The target was an XRE family transcriptional regulator from Pseudomonadota: MRMRSELMMSLDDLIKKKAWTQAEAARHLGITQPRVSELVNGKIQLFSLDQLMTLLARAGYRVEMKVKKIRAQKRAA

The starting binder was a nanobody (VHH) of 114 residues: QVQLVESGGGLVQAEGSLRLSCLVSGDVDSLPRAGWYRQAPGKQREFVARILSEDATLYADSVRGRFTISKDNSKKTLYLQMGSLQPEDTAVYYCRLKYSGDYWGQGTQVTVSS

In silico complex, binder last:
Amino acid sequence: MRMRSELMMSLDDLIKKKAWTQAEAARHLGITQPRVSELVNGKIQLFSLDQLMTLLARAGYRVEMKVKKIRAQKRAA
Amino acid sequence: QVQLVESGGGLVQAEGSLRLSCLVSGDVDSLPRAGWYRQAPGKQREFVARILSEDATLYADSVRGRFTISKDNSKKTLYLQMGSLQPEDTAVYYCRLKYSGDYWGQGTQVTVSS
């Protein structure tokens, strides 16, 4: 939950900084306009972590993660 | 309120390194959504890096593998380690904190000469 929330907020911030309409965001992110509406309305349960990382990559951003040799952190719910 | 002060900018030759610091003062327990932006002359301000969690960071593709963002909560300081610097990295660098409001520092100049 926390990681997906952070990625969704990063995408929302990007859309606002670019002053994209939902139609423009859909074109740049390679998804449908209804899908953009779900994104900007914060419907986190409709997006997987992988989907959000893919959208960020299409926007020119890269998520980097550390791999720890101890226990992996609990996944965001 | 919250105030942000950047430091560590300067003139450096291409392929050089710099470390930027952003000291955060005010009523802030952590550095939520802390990040760096930059603005080159005649261009719009652009995203550079942001901390997502203890184990994850977000970078603009143009700086991947060259820049590292980090923070020290006890010192209320955000860092940007910049390596393999190129002339196109020349810009004013700003730290940003989105907390109860949207806070920006005044910026620090980084100039990379050939």

The site combined a helical surface of the target with a strand running from Tyr61 to Met65. The binder's CDR2 and adjoining framework lay along that strand, making backbone hydrogen bonds to target Gly60, Arg62, Glu64 and Lys66, while binder Leu52 and Leu58 met nearby hydrophobic side chains. Binder Arg33, Tyr37, Arg50 and Arg96 faced the polar helical residues Glu6, Ser10, Asp13 and Lys17. Numbering is sequential along each chain and follows no antibody scheme. All structures and binding effects were computed rather than measured, and they may be mistaken.

## Round 1: E54S

The CDR2 substitution E54S was predicted to destabilize the complex relative to the starting design, which remained the baseline. Glu54 had only grazed target Lys66, yet the serine variant could not be placed reliably. A negative charge may have been useful near that lysine, but so marginal a contact explained little.

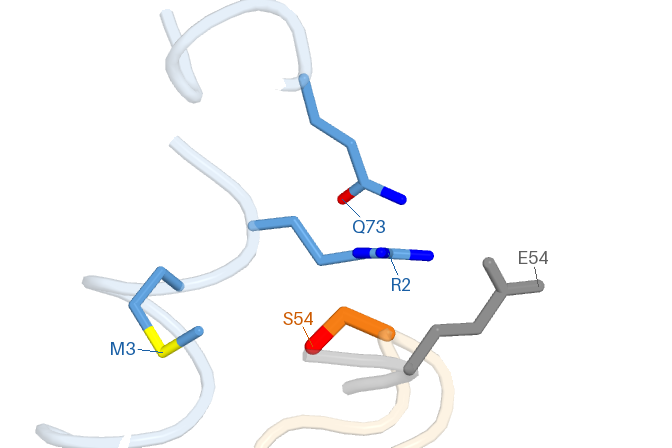
E54S laid onto the earlier pose, with the old side chain in gray, the new one in orange, and target Arg2, Met3 and Gln73 in blue. The close-ups each come from a single predicted structure, whose polar contacts are dashed; the discussion ignores those that don't recur across predictions.

## Round 2: E54L, L58V and R96H

Together, E54L and L58V in CDR2 and R96H in CDR3 were predicted to destabilize the complex. Leu58 had rested against target Leu56, Tyr61 and Val63, Arg96 had formed a salt bridge with target Asp13, and Glu54 had been peripheral. No dependable binding mode emerged. Valine may have been too short for the hydrophobic patch, although its effect was not isolated.

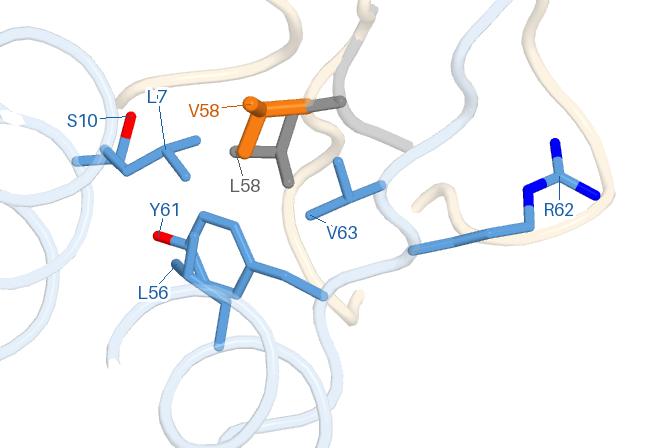
L58V among target Leu7, Ser10, Leu56, Tyr61, Arg62 and Val63.

## Round 3: E54D and T57S

Two conservative CDR2 substitutions, E54D and T57S, were predicted to destabilize the complex and left the binder's position uncertain. Thr57 had hydrogen-bonded to target Glu64 through the backbone, which serine could also do in principle. Since aspartate preserved the charge at position 54, side-chain reach or threonine's preference for extended strands may have mattered.

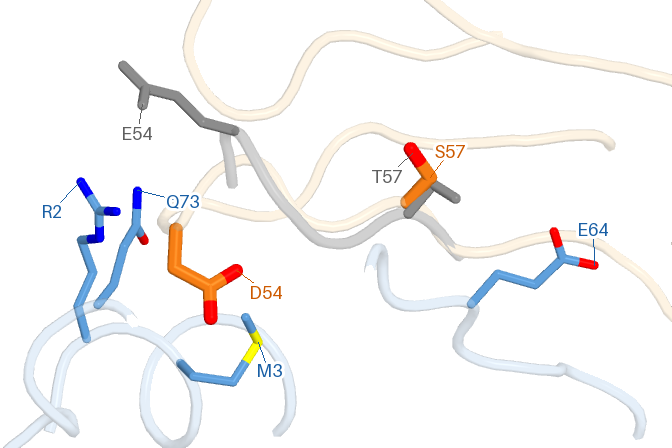
E54D and T57S overlaid on the earlier pose, with target Arg2, Met3, Glu64 and Gln73.

## Round 4: Y59V

Y59V, in CDR2, was predicted to stabilize the complex greatly, and the variant became the baseline. Tyr59 had made a backbone hydrogen bond with target Arg62 and leaned against target Glu64. Valine kept both interactions and also packed against Arg62. As a β-branched residue, it favors an extended backbone, so it plausibly suited the pairing with the target strand better than the bulky ring did.

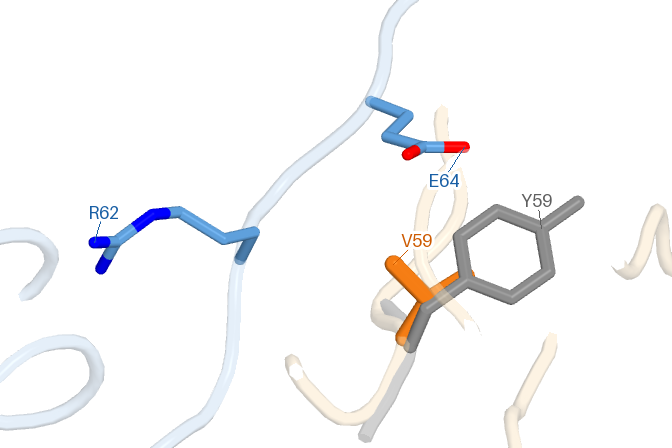
Y59V beside target Arg62 and Glu64.

## Round 5: D55N and L58Y

The CDR2 pair D55N and L58Y was predicted to destabilize the complex severely. Asp55 had bonded to the backbone of target Lys66 and formed a salt bridge with Lys68, while Leu58 had occupied the hydrophobic patch. The variant had no reliable placement. Crowding by tyrosine, loss of the negative charge, or both could have been responsible.

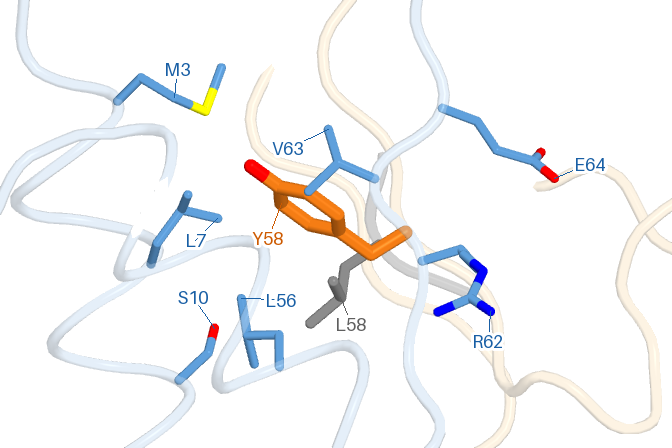
L58Y superimposed on the earlier pose, with target Met3, Leu7, Ser10, Leu56, Arg62, Val63 and Glu64.

## Round 6: E54K and D55Y

Changing adjacent CDR2 residues with E54K and D55Y was predicted to destabilize the complex. Lys54 found no lasting partner, and Tyr55 retained the backbone bond to target Lys66 without the salt bridge to Lys68. Binder Arg50 also lost its bridge to target Glu6. Removing two acids and adding a base probably made the loop a poorer match for the target's lysines.

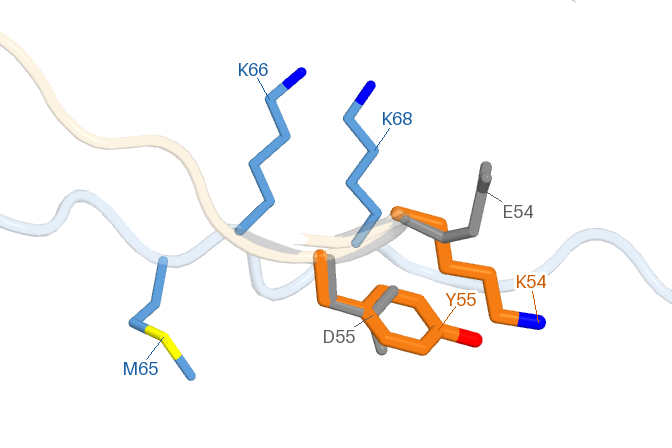
D55Y and E54K near target Met65, Lys66 and Lys68.

## Round 7: L58G and R96L

L58G in CDR2, combined with R96L in CDR3, was predicted to destabilize the complex strongly. Glycine removed the side chain that had met target Leu56, Tyr61 and Val63, and leucine removed the charge that had paired with target Asp13. No convincing arrangement was found. An emptied hydrophobic patch and a more flexible CDR2 offered one likely explanation.

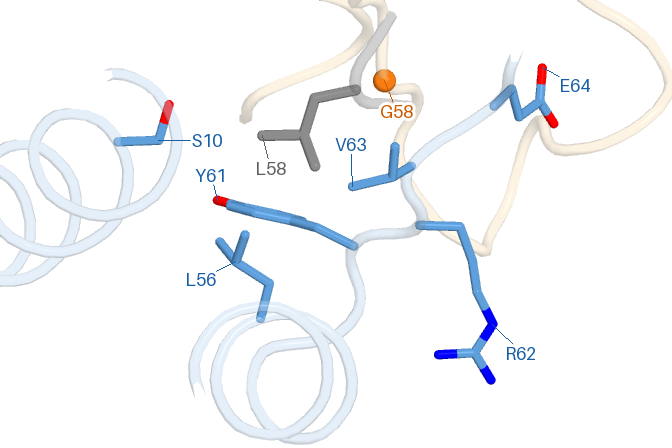
L58G laid onto the earlier pose, with target Ser10, Leu56, Tyr61, Arg62, Val63 and Glu64.

## Round 8: P32N and R96L

P32N in CDR1 and R96L in CDR3 were predicted to stabilize the complex, and both entered the baseline. Position 32 made no persistent target contact before or after. Arg96 had paired with target Asp13 but also lay near the like-charged Lys17; Leu96 engaged neither. Binder Asp102 gained a salt bridge to that lysine, although binder Lys98 also came close to it.

A better local charge balance may have helped, but a contribution from Asn32 could not be excluded. The result also pointed to L58G as the main liability in round 7.

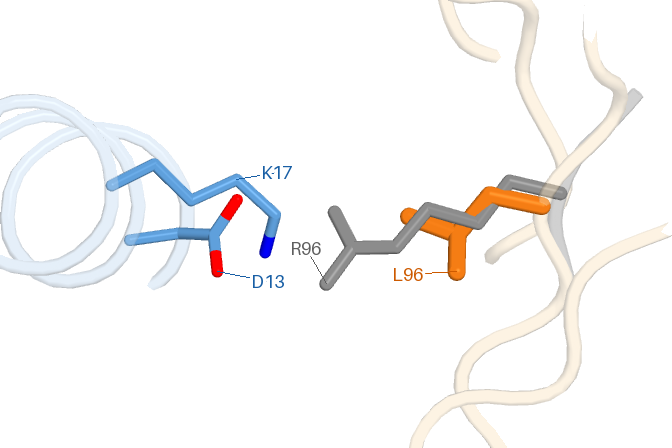
R96L opposite target Asp13 and Lys17.

## Round 9: L52F, D55F and D102I

Introducing L52F and D55F in CDR2 with D102I in CDR3 was predicted to destabilize the complex greatly. Leu52 had nestled among target Met3, Leu7 and Val63, Asp55 had bonded to the target backbone at Lys66, and Asp102 had paired with target Lys17. The variant could not be positioned with confidence, perhaps because it added bulky rings while removing a salt bridge.

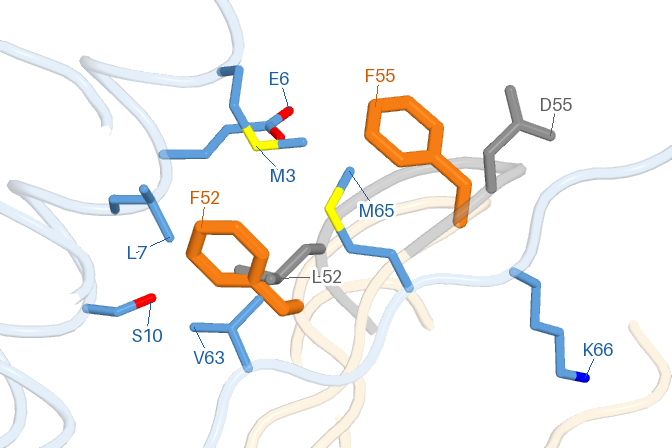
L52F and D55F with target Met3, Glu6, Leu7, Ser10, Val63, Met65 and Lys66.

## Round 10: R50L

On its own, the CDR2 substitution R50L was predicted to destabilize the complex severely. Arg50 had supplied a salt bridge to target Glu6 and a hydrogen bond to Ser10. Leucine merely brushed that serine, and binder Leu52 lost contact with target Met3. This polar face of the helix appeared to need a long side chain able to donate hydrogen bonds.

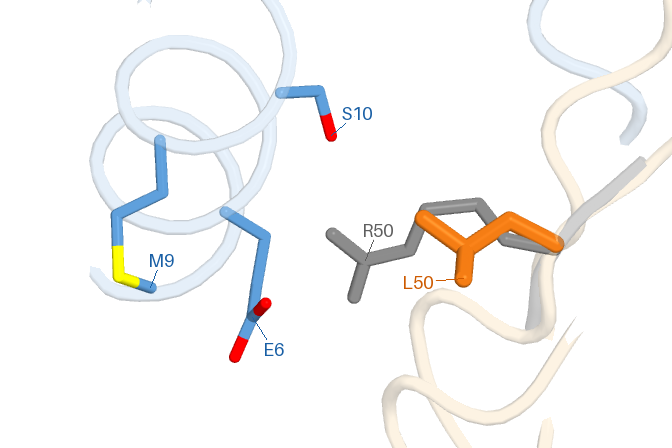
R50L facing target Glu6, Met9 and Ser10.

## Round 11: D55N, V59Y and K98L

D55N and V59Y in CDR2, with K98L in CDR3, were predicted to destabilize the complex. Asn55 and Tyr59 kept their backbone bonds, Asn55 lay against target Lys68, and binder Ala56 gained contact with target Met3. Leu98 gave up lysine's salt bridge to target Asp13 and only skimmed Asp13 and Lys17. Given round 4, the return to tyrosine was a likely contributor.

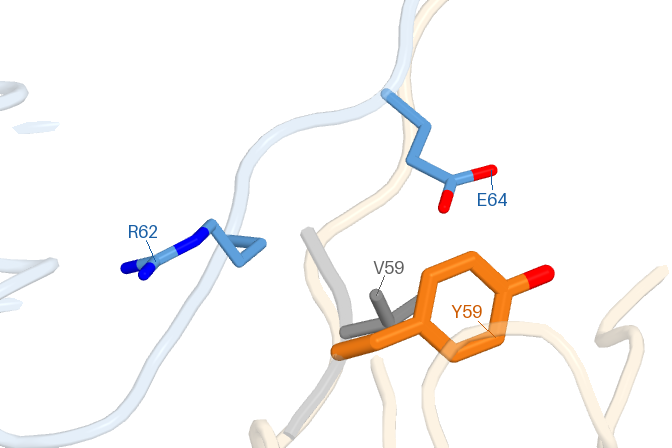
V59Y alongside target Arg62 and Glu64.

## Round 12: D55Y, T57S and K98L

The combination of D55Y and T57S in CDR2 with K98L in CDR3 was predicted to destabilize the complex. The backbone bonds to target Lys66 and Glu64 survived, and Tyr55 rested on target Lys68. However, both CDR3 salt bridges disappeared, from Lys98 to target Asp13 and from Asp102 to target Lys17. Those losses, or serine's weaker strand preference, may have outweighed the added packing.

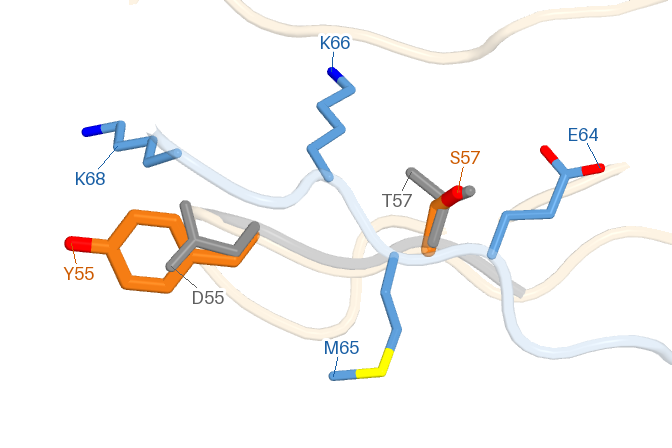
D55Y and T57S along target Glu64, Met65, Lys66 and Lys68.

## Round 13: S53T, L96N and K98L

S53T in CDR2, with L96N and K98L in CDR3, was predicted to stabilize the complex, and all three were carried forward. Thr53 packed against target Met3, which serine had scarcely reached. Asn96 lightly touched target Lys17, and Leu98 lay against target Asp13 in place of the former salt bridge. Binder Arg50 switched its bridge from target Glu6 to Asp13, approaching Lys17, while contact with target Met3 passed from binder Leu52 to Ala56.

Threonine's extra methyl group and the new partner for target Asp13 may both have helped. Because K98L had also appeared in two rejected variants, it could not be credited alone.

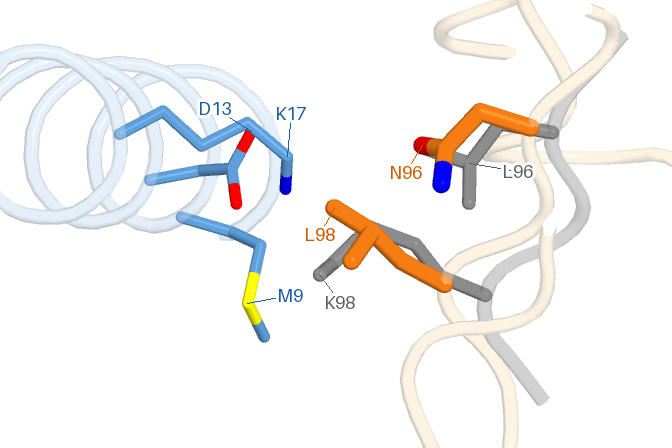
K98L and L96N near target Met9, Asp13 and Lys17.

## Round 14: R33L and T57N

R33L in CDR1 and T57N in CDR2 were predicted to destabilize the complex strongly, and the binder adopted a different pose. Arg33 had lain across target Glu6 and Met9, forming a salt bridge with the former. Leu33 instead met target Met53, Val63 and Met65, and Asn57 lost the backbone bond to target Glu64. One or both original residues probably helped to set the binder's orientation.

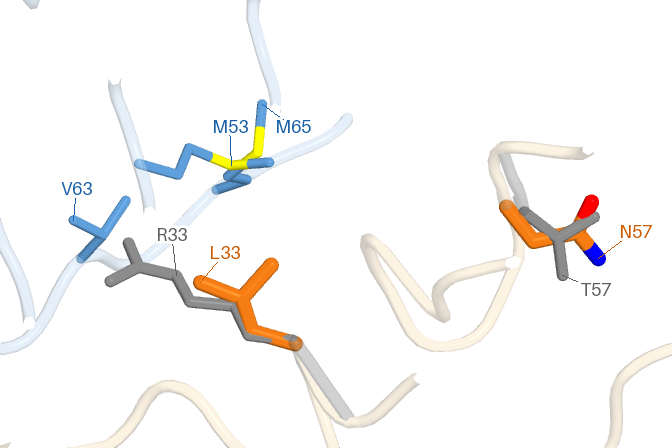
R33L and T57N, with the old binder laid onto the new pose, beside target Met53, Val63 and Met65.

## Round 15: L52W

The single CDR2 substitution L52W was predicted to destabilize the complex greatly. In the baseline, Leu52 had fitted between target Glu6, Leu7 and Val63, where helix and strand met. Tryptophan yielded no trustworthy pose. Taken with the phenylalanine variant of round 9, this suggested a space too tight for an aromatic ring.

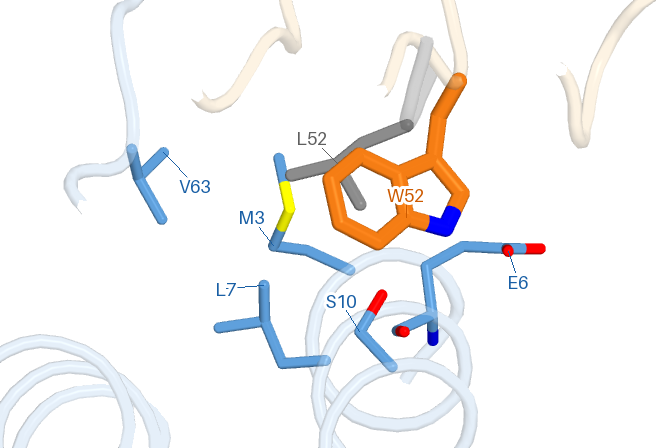
L52W overlaid on the earlier pose, with target Met3, Glu6, Leu7, Ser10 and Val63.

## Round 16: T53S, V59Y and Y99D

The CDR2 reversions T53S and V59Y, joined by Y99D in CDR3, were predicted to destabilize the complex. Ser53 retained only faint contact with target Met3, and binder Leu52 no longer packed against target Glu6. Tyr59 kept valine's contacts, while neither residue at position 99 steadily engaged the target. The outcome fitted a preference for β-branched residues at 53 and 59, without separating their effects from that of Asp99.

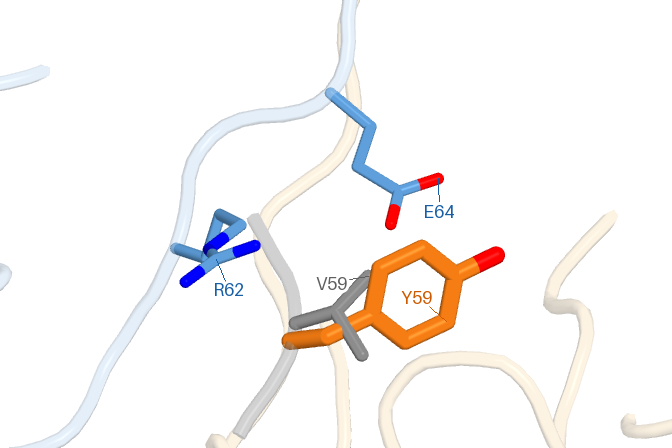
V59Y next to target Arg62 and Glu64.

## Round 17: T57K and L58M

Making T57K and L58M together in CDR2 was predicted to destabilize the complex, so the baseline stood. Lys57 kept the backbone bond to target Glu64 and added packing there. Met58 still met target Leu56 and Tyr61 but exchanged Val63 for Ser10. Binder Leu52 and Ala56 lost their respective contacts with target Glu6 and Met65, suggesting that the longer, flexible side chains seated CDR2 less snugly.

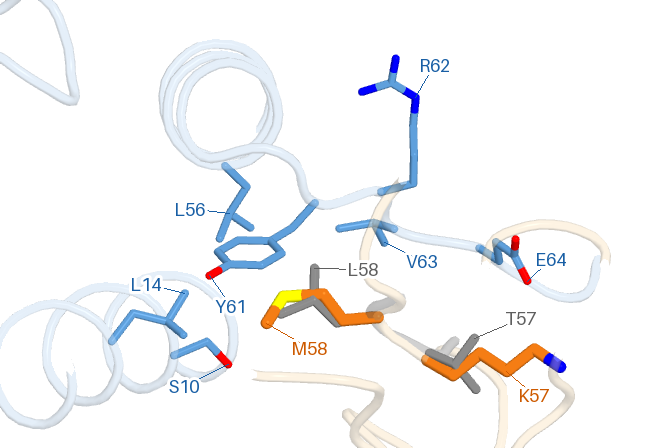
L58M and T57K with target Ser10, Leu14, Leu56, Tyr61, Arg62, Val63 and Glu64.

## The resulting design

The best design came from round 13 and differed from the start by P32N, S53T, Y59V, R96N and K98L. Together these substitutions were predicted to stabilize the complex greatly, and the interface was modelled with confidence.

Its sequence was: QVQLVESGGGLVQAEGSLRLSCLVSGDVDSLNRAGWYRQAPGKQREFVARILTEDATLVADSVRGRFTISKDNSKKTLYLQMGSLQPEDTAVYYCNLLYSGDYWGQGTQVTVSS

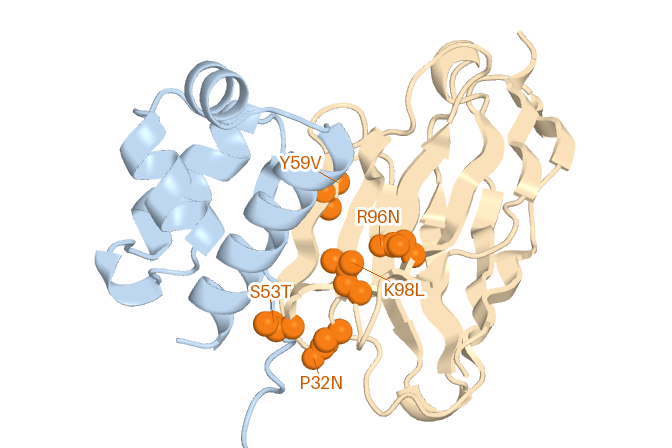
The whole final complex, with the target in pale blue, the binder in pale orange, and side chains that differ from the start as orange spheres.

The predictions favored a binder that paired with the target strand through the backbone at positions 55, 57, 59 and 61. Valine over tyrosine at 59 was the one improvement shown in isolation, whereas support for threonine at 53 and 57 came from combined substitutions. Leucine suited the hydrophobic positions 52 and 58, and the acidic Glu54 and Asp55 were preferred near target Lys66 and Lys68.

Against the helix, the predictions favored binder Arg33 for target Glu6, Arg50 for target Ser10 and Asp13, and Asp102 for target Lys17. Neutral residues at binder positions 96 and 98 were favored in some combinations, plausibly because they kept positive charge away from that lysine. The changes to avoid were aromatic bulk at 52 and loss of the arginine at 50, along with, on less direct evidence, replacing Leu58 or Arg33.